# Recognizing an AraC-type DNA-binding protein

The target is an AraC-type DNA-binding protein from Actinomycetes.

Target sequence: MISGTYQMRGEISSRLLSALPPVLVLAGDAWSSPLPALLSDEIVRDEPGQEVVLDRLLDLLLIAVLRTWFARPEAAAPGWYAAQADPVVGPALRLLHDDPAHPWTVADPAARTGVSRAALGRRFTDLVGEPPMAYLTGWRLSLAADLLREPDATVASVARKVGYGSPFALSAAFKRVRGVSPQQHRERAAAAC

Starting minibinder: GPSFDDEDPDANVIILDLDDDGTIVIEVRIAPDDRAALAALPAAPPPGLETLLRRPDRKTIRV

Predicted structure:
Amino acid sequence: MISGTYQMRGEISSRLLSALPPVLVLAGDAWSSPLPALLSDEIVRDEPGQEVVLDRLLDLLLIAVLRTWFARPEAAAPGWYAAQADPVVGPALRLLHDDPAHPWTVADPAARTGVSRAALGRRFTDLVGEPPMAYLTGWRLSLAADLLREPDATVASVARKVGYGSPFALSAAFKRVRGVSPQQHRERAAAAC
Amino acid sequence: GPSFDDEDPDANVIILDLDDDGTIVIEVRIAPDDRAALAALPAAPPPGLETLLRRPDRKTIRV
């Protein structure tokens, strides 16, 4: 038996975890993977590097289990899983996630995925539930909320990192969407330590 | 022995258990303040699964 505990702070991780059931069980006969056997073998080896190998094997197992859960043929895949796997929307999501500070328009992801702006907009909205630029705004603000937790963060530095042209632009958008200023959010996060 | 670091109330937690019969249990807990904050925001799809591995503040393994 082996157990791994992953602790994460902030909204980006909580948004991902809210898409999972509170408890997920895969019985040993319900799926097939070499990873459990590899873990069992490594546990008994007692060789140099064992801890690093177990660490990496647990990470692989976590991802494999979640992929199995979301790909189950008996249950309809959640809409967001289909979006991540879509040959157009998946790459568009990765572009927005990887460089949120870039001055995106819908044209850029559309060109990179080989479809028209209208086609990307419709396909993205159908699978994701909102237009690409609205999604980007939410992503930038969730990332900003997490970055503001860092002790050395300033509203100005966070604005640059997430793609707002000034601390005032970030503050206005942050307050409009979240109901509190970046300063108020930071004070609440510091008190919750 | 137990550590107060194991009980961070502000952390989101995933526990992955592999038992001896090959059964896997994943338990997911979301910090209460983050759950309330998410309820006030527009629904949106989660980021990709790779985020689980790029963001852990702490990871512990028990054999």
């Amino acid at each position: 038996m082996i157990s791994g505990t992953y602790q994460m702070r902030g909204e980006i991780s909580s948004r991902l975890l809210s898409a999972l059931p509170p408890v997920l069980v895969l019985a040993g006969d319900a799926w097939s993977s070499p990873l459990p056997a590899l873990l069992s073998d490594e546990i008994v080896r007692d060789e140099p590097g064992q801890e690093v190998v177990l660490d990496r094997l647990l990470d692989l197992l976590l991802i494999a289990v979640l992929r199995t859960w979301f790909a189950r043929p008996e249950a309809a895949a959640p809409g967001w899983y289909a979006a991540q796997a879509d040959p157009v929307v998946g790459p568009a999501l990765r572009l927005l996630h990887d460089d949120p500070a870039h001055p995106w328009t819908v044209a850029d992801p559309a060109a990179r995925t080989g479809v028209s702006r209208a086609a990307l907009g419709r396909r993205f909205t159908d699978l994701v539930g909102e237009p690409p630029m609205a999604y980007l705004t939410g992503w930038r603000l969730s990332l900003a909320a997490d970055l503001l937790r860092e002790p050395d963060a300033t509203v100005a530095s966070v604005a640059r990192k997430v793609g707002y042209g000034s601390p005032f632009a970030l503050s206005a958008a942050f307050k409009r969407v979240r109901g509190v200023s970046p300063q108020q959010h930071r004070e609440r996060a510091a008190a919750a330590c | 022995g137990p550590s107060f670091d194991d009980e961070d109330p502000d952390a989101n937690v995933i526990i992955l258990d592999l038992d001896d019969d090959g059964t896997i249990v994943i338990e997911v807990r979301i910090a209460p303040d983050d759950r309330a904050a998410l309820a006030a925001l527009p629904a949106a799809p989660p980021p990709g699964l790779e985020t689980l591995l790029r963001r852990p503040d702490r990871k512990t393994i028990r054999v």

All structures and binding effects described here come from computation rather than measurement.

## Loops at the interface

With the binder mutations alanine 11 to tyrosine, proline 47 to isoleucine and proline 56 to aspartate, affinity will probably stay put. Tyr11 rests against target Gln7, Met8 and Arg9, which alanine only grazes. Ile47 stays on target Trp139 and trades Leu16 for Ile12, while Asp56 finds no lasting partner. Gains and losses may cancel, and the starting design remains the baseline, the best design so far.

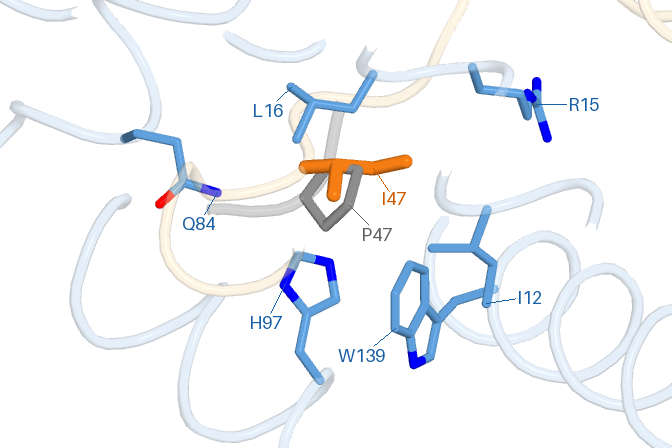
Proline 47 to isoleucine near target Ile12, Leu16 and Trp139, with the old side chain gray, the new one orange and target residues blue. Throughout, dashed lines are the polar contacts of just the one model drawn; the text follows the consensus of the predictions, so the two can differ.

The next mutant carries alanine 11 to aspartate, proline 47 to lysine and arginine 62 to tyrosine, and it is predicted to bind far more loosely than the baseline. Asp11 gains a salt bridge to target Arg9, and Tyr62 keeps the backbone hydrogen bond to target Ser3. Lys47 leaves target Leu16 to lie against His97 and Trp139. A charge may suit this largely nonpolar spot poorly, though the mutations are not tested separately.

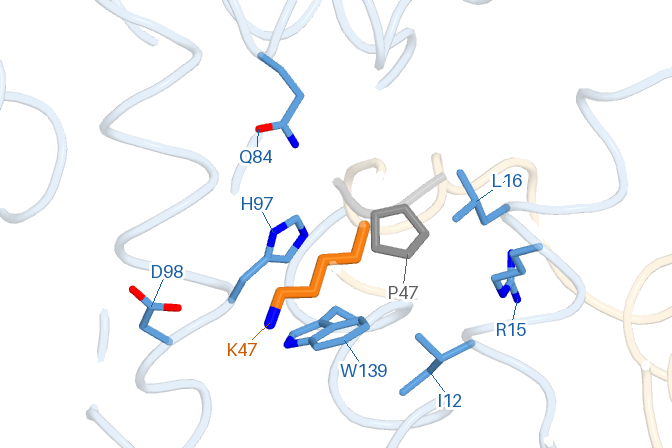
Proline 47 to lysine near target Leu16, His97 and Trp139.

Changing aspartate 10 to methionine, glutamate 27 to tyrosine and alanine 44 to aspartate renders the modelled binder much less sticky. No reliable placement on the target emerges. All three original residues make only glancing contact, so the contacts do not explain the loss.

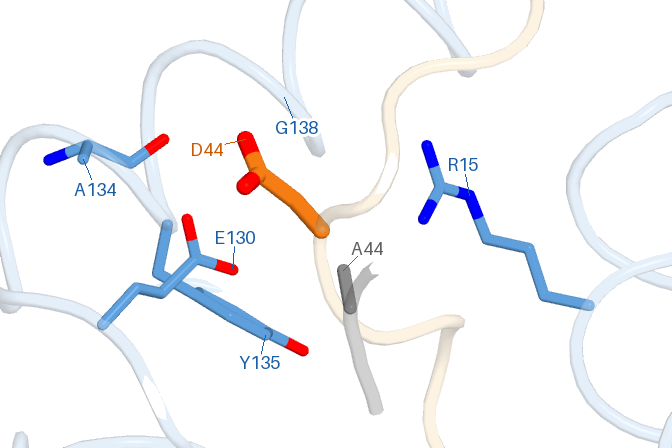
Alanine 44 to aspartate near target Arg15 and Glu130.

Per the model, combining aspartate 10 to asparagine, aspartate 21 to methionine and lysine 59 to arginine probably lowers affinity sharply. Lys59 hydrogen-bonds to target Tyr6 and forms salt bridges with Asp55 and Asp59. Arg59 keeps only the bridge to Asp59 and comes close to the target's positive Arg56, so lysine may fit this acidic patch better. Met21 reaches target Ala37, Asn10 has no steady partner, and the whole binder shifts, costing its Asn12 the backbone bond to target Met8.

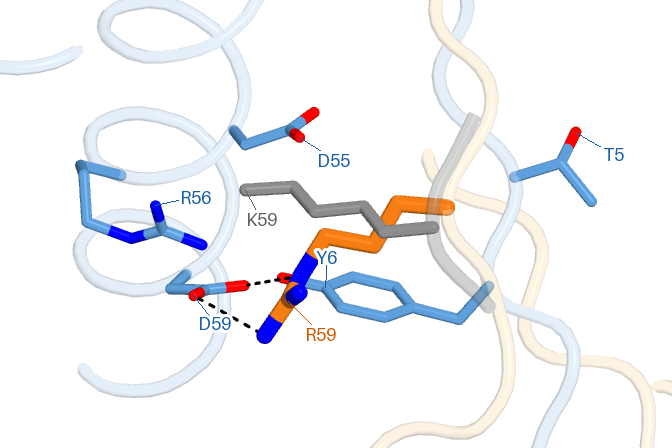
Lysine 59 to arginine near target Tyr6, Asp55, Arg56 and Asp59.

## The binder's helices and nearby loops

The sequence containing isoleucine 30 to methionine, proline 46 to alanine and leucine 49 to proline is expected to bind about as tightly as the baseline. Met30 adds target Ser14 to its contacts with Leu17 and Ser18. Ala46 gives up target Ala19 but bonds through its backbone to Gln84. Pro49 keeps target Leu66 and exchanges Trp80 for Ile63. All three side chains remain nonpolar, which may explain the tolerance.

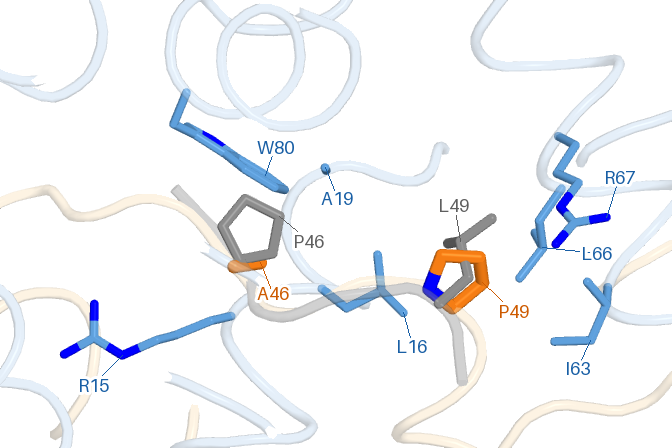
Proline 46 to alanine and leucine 49 to proline near target Arg15, Ile63, Leu66 and Trp80.

For aspartate 34 to tryptophan, leucine 38 to phenylalanine and leucine 49 to phenylalanine, the predicted interface is far worse than the baseline's. Phe49 spreads across a broad target patch that includes Leu16, Leu66, Phe70 and Tyr81. However, Phe38 loses target Ser14, and Trp34 cannot form aspartate's salt bridge to target Arg149. Added bulk apparently does not make up for these losses.

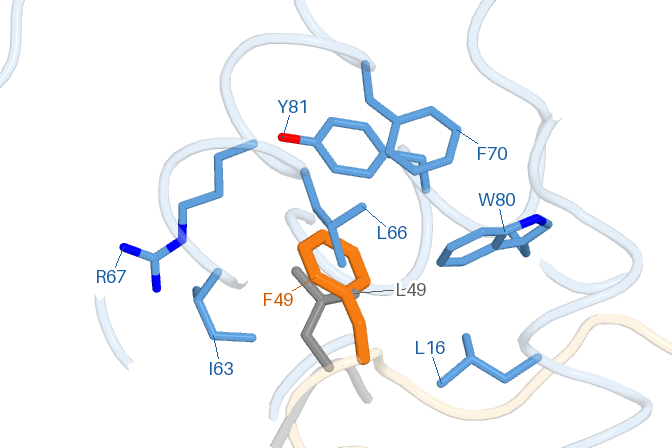
Leucine 49 to phenylalanine among target Leu16, Leu66, Phe70 and Tyr81.

## The first and second strands

With asparagine 12 to leucine, proline 42 to leucine and arginine 62 to tyrosine, affinity will probably fall steeply. The model cannot place this mutant with confidence. Asn12 normally hydrogen-bonds to target Ser13 and the backbone of Gly10, which a leucine side chain cannot do. That is a plausible cause, but Pro42, which only brushes target Arg15, changes too, and Tyr62 has now appeared in two much weaker predictions.

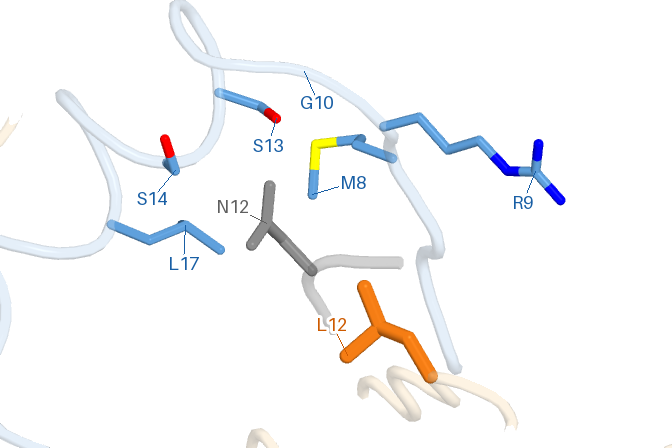
Asparagine 12 to leucine, laid onto the earlier design's pose, near target Met8, Gly10 and Ser13.

Next come isoleucine 24 to valine, valine 28 to isoleucine and leucine 41 to asparagine, and the resulting binder is predicted to hold more tightly than the baseline. Val24 still fits against target Trp31, Leu61 and Val65, and Ile28 against Leu17, Leu20 and Pro22. Both remain β-branched, a shape that suits strands. Asn41 makes a backbone hydrogen bond to target Arg15, where leucine has only marginal contact. No single mutation can take the credit, and all three enter the new baseline.

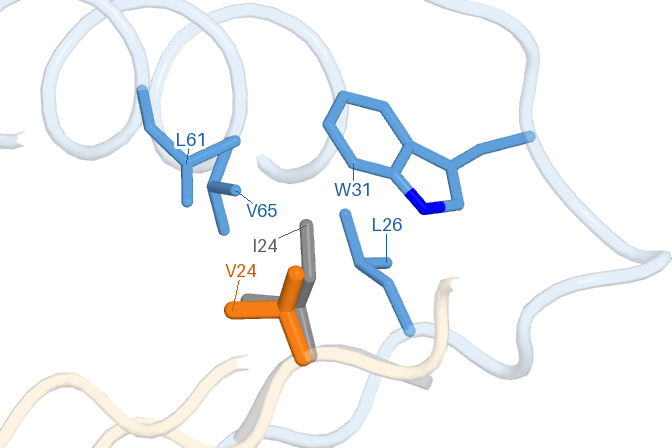
Isoleucine 24 to valine near target Leu26, Trp31, Leu61 and Val65.

Changing isoleucine 28 back to valine, arginine 62 to lysine and valine 63 to isoleucine leaves the modelled binder no more or less sticky. Val28 touches the same target residues as isoleucine, and Lys62 preserves the backbone bond to target Ser3. Ile63 keeps target Ile2 but loses Ile43. Either branched residue seems adequate at position 28, and the baseline stands.

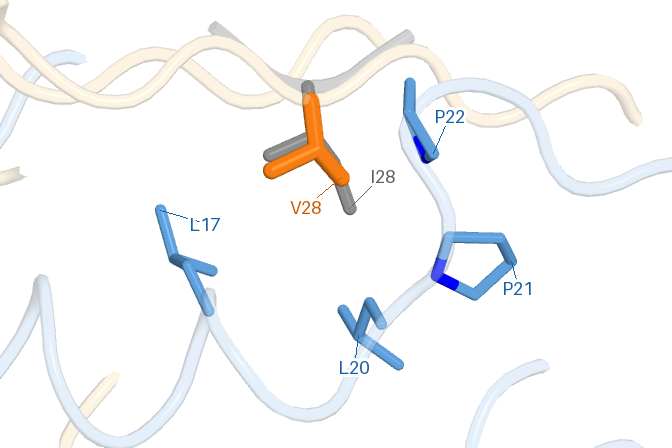
Isoleucine 28 to valine near target Leu17, Leu20 and Pro22.

## The second helix and the loop leading into it

Per the model, glutamate 7 to phenylalanine, leucine 53 to valine and arginine 54 to glutamate together probably cut affinity severely. The binder adopts a different pose, with position 7 moving from target Gln7 to Val25 and Ala27. Val53 loses leucine's contacts with target Asp59 and Ile63. Glu54 loses the salt bridge to target Asp98, which its negative charge would be expected to repel.

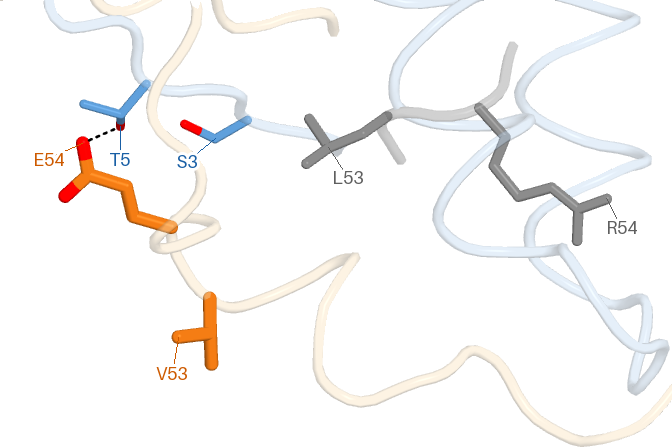
Leucine 53 to valine and arginine 54 to glutamate, with the old binder laid onto the new pose and target Ser3 and Thr5 drawn.

The sequence containing proline 46 to phenylalanine, leucine 53 to isoleucine and arginine 55 to histidine is expected to bind more tightly. Phe46 lies against target Arg15 and Trp80, giving up Leu16 but adding a backbone hydrogen bond to Tyr135. The neighboring Pro45 gains contact with target Gly138 and Trp139. Ile53 retains leucine's partners, and His55 has no steady one. A better-seated loop may account for the gain, and all three mutations join the baseline.

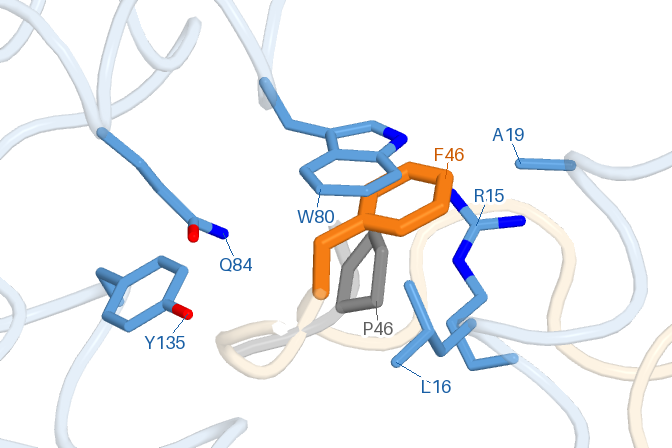
Proline 46 to phenylalanine near target Arg15, Trp80 and Tyr135.

For alanine 43 to methionine, proline 45 to lysine and leucine 49 to valine, the interface is likely much poorer than the baseline's. Lys45 keeps proline's contacts with target Tyr135, Gly138 and Trp139, and even adds a salt bridge to Glu130. Val49 loses target Leu16 and Tyr81 while gaining Ile63, and Met43 holds on to nothing. Proline's rigidity may matter more than the new charge pair.

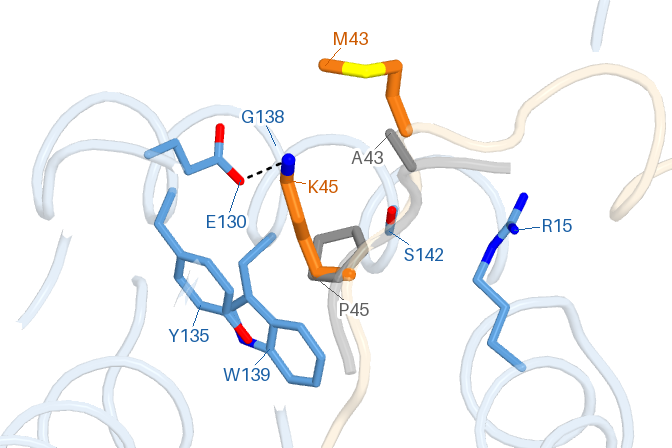
Proline 45 to lysine and alanine 43 to methionine near target Arg15, Glu130, Tyr135 and Trp139.

With glutamate 7 to tryptophan, alanine 44 to glutamate and proline 45 to glutamine, affinity will probably drop a long way. Trp7 only skims target Gln7, and Glu44 loses alanine's backbone bond to target Arg15. Gln45 keeps target Gly138 but lets go of Tyr135 and Trp139. The loop appears to lose its seating, again without Pro45.

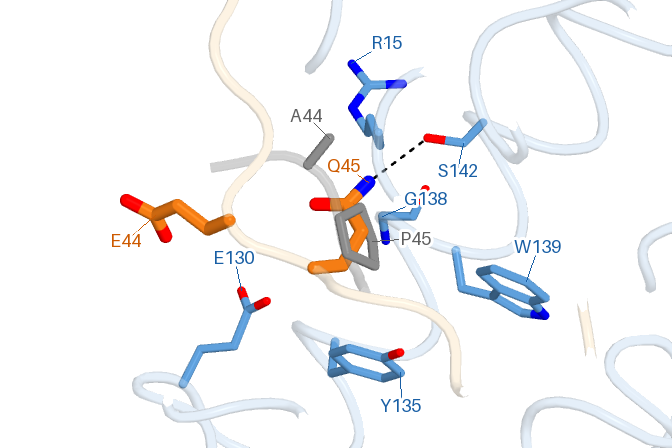
Proline 45 to glutamine and alanine 44 to glutamate near target Arg15, Tyr135, Gly138 and Trp139.

A mutant bearing isoleucine 28 to tryptophan, proline 45 to phenylalanine and arginine 58 to leucine is predicted to be a far looser binder. Trp28 extends to target Leu66, and Leu58 preserves the contacts with target Gln7. Phe45 abandons proline's site altogether for target Leu16, Leu20, Leu66, Phe70 and Trp80. The large rings gain contacts, but seemingly by rearranging the loop.

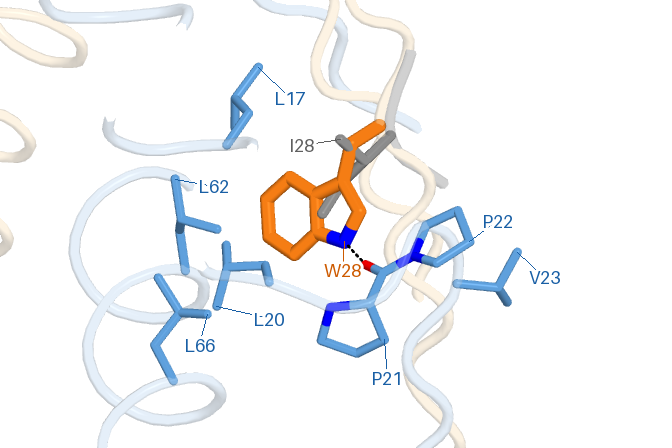
Isoleucine 28 to tryptophan near target Leu17, Leu20, Pro22 and Leu66.

Changing leucine 38 to phenylalanine, alanine 44 to isoleucine and arginine 62 to leucine makes the modelled binder less sticky. Phe38 adds target Glu11 to Ser14 and Arg15, and Leu62 keeps the backbone bond to target Ser3. Ile44 leans on target Arg15 but loses its hydrogen bond there. As with glutamate, a larger residue at position 44 may disturb the loop's backbone.

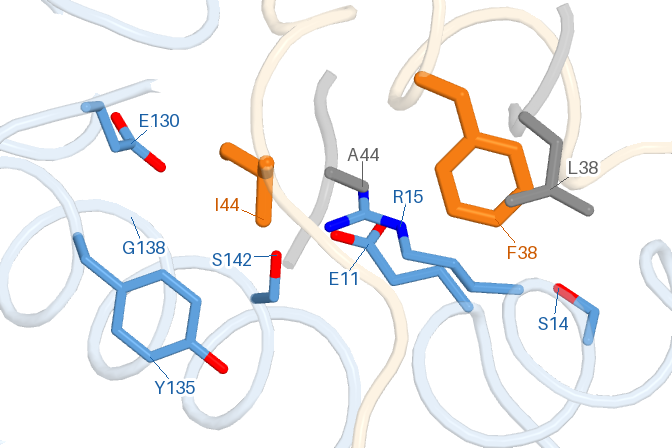
Leucine 38 to phenylalanine and alanine 44 to isoleucine near target Glu11, Ser14 and Arg15.

## The strand pairings

Per the model, valine 25 to glutamate, phenylalanine 46 back to proline and arginine 58 to glutamate probably lower affinity drastically. No dependable pose is found. Pro46 is compatible with a defined pose in earlier designs, so suspicion falls on the glutamates. One replaces a nonpolar contact with target Val25, and the other reverses the charge beside target Gln7.

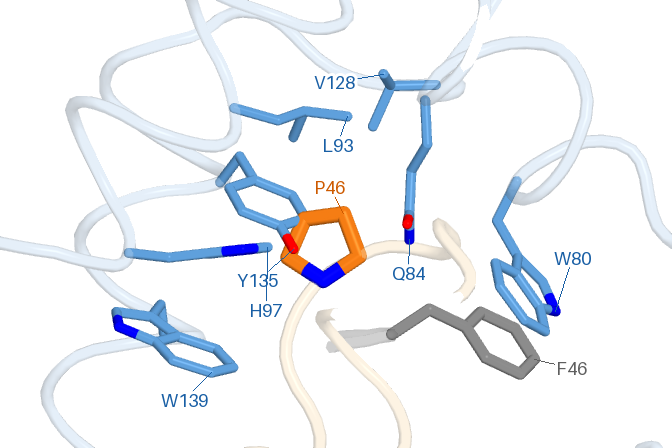
Phenylalanine 46 to proline, laid onto the earlier design's pose, near target Trp80 and Tyr135.

The sequence containing valine 13 to alanine, isoleucine 14 to proline and valine 63 to alanine is expected to bind much more loosely, and it too lacks a trustworthy pose. Ile14 pairs with the backbone of target Tyr6 and contacts Leu17. Proline has no amide hydrogen to donate, so it probably disrupts this pairing. The alanines also shorten side chains that brush target Thr5 to Gln7 (Val13) and rest on target Ile2 and Ile43 (Val63).

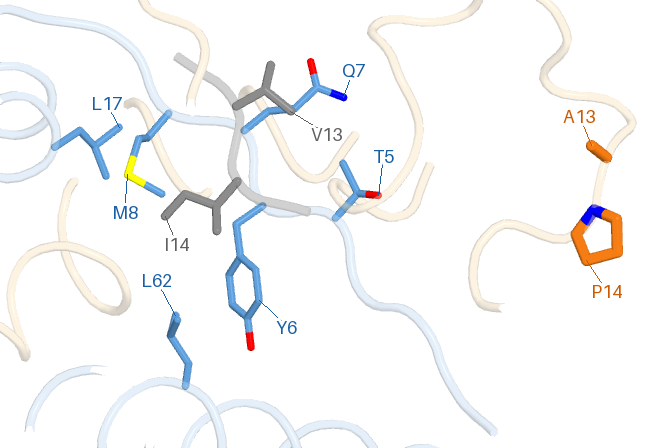
Isoleucine 14 to proline and valine 13 to alanine, laid onto the earlier design's pose, near target Tyr6, Gln7 and Leu17.

## The whole interface

The best design carries Val24, Ile28, Asn41, Phe46, Ile53 and His55. Its interface is modelled with confidence, and it is predicted to bind far better than the starting design.

Final minibinder: GPSFDDEDPDANVIILDLDDDGTVVIEIRIAPDDRAALAANPAAPFPGLETLIRHPDRKTIRV

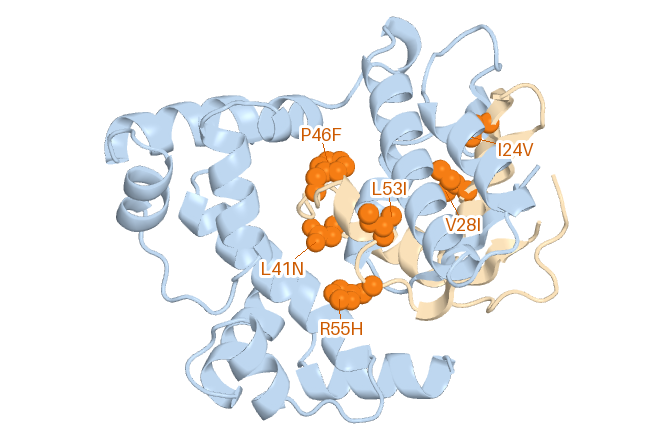
The final complex, with the target pale blue, the binder pale orange and the side chains that differ from the start as orange spheres.

The predictions favor a binder that pairs its backbone with the target's strands. Binder positions 12 to 18 and 57 to 62 run along the target segment from Ile2 to Met8, while positions 24, 26 and 28 pair with target Leu26, Leu24 and Pro22. Aliphatic side chains at binder positions 14, 16, 18, 24, 26 and 28 cover the hydrophobic surface that includes target Leu17, Leu61 and Val65.

In the binder's loop, the favored residues are a small Ala44 beside target Arg15, a rigid Pro45 on target Tyr135 and Trp139, Phe46 against target Trp80, and a nonpolar residue at 47. Leucine at 49 and leucine or isoleucine at 53 suit the patch around target Ile63 and Leu66. The polar anchors to keep are Asn12 with target Ser13, Asp34 with target Arg149, Arg54 with target Asp98, and Lys59 with target Asp55 and Asp59.

Because the mutations come in groups, the warnings are inferences. The predictions disfavor proline within a paired strand, glutamate at positions 25, 54 or 58, replacement of Pro45, and bulky residues that add contacts at the expense of existing hydrogen bonds and salt bridges.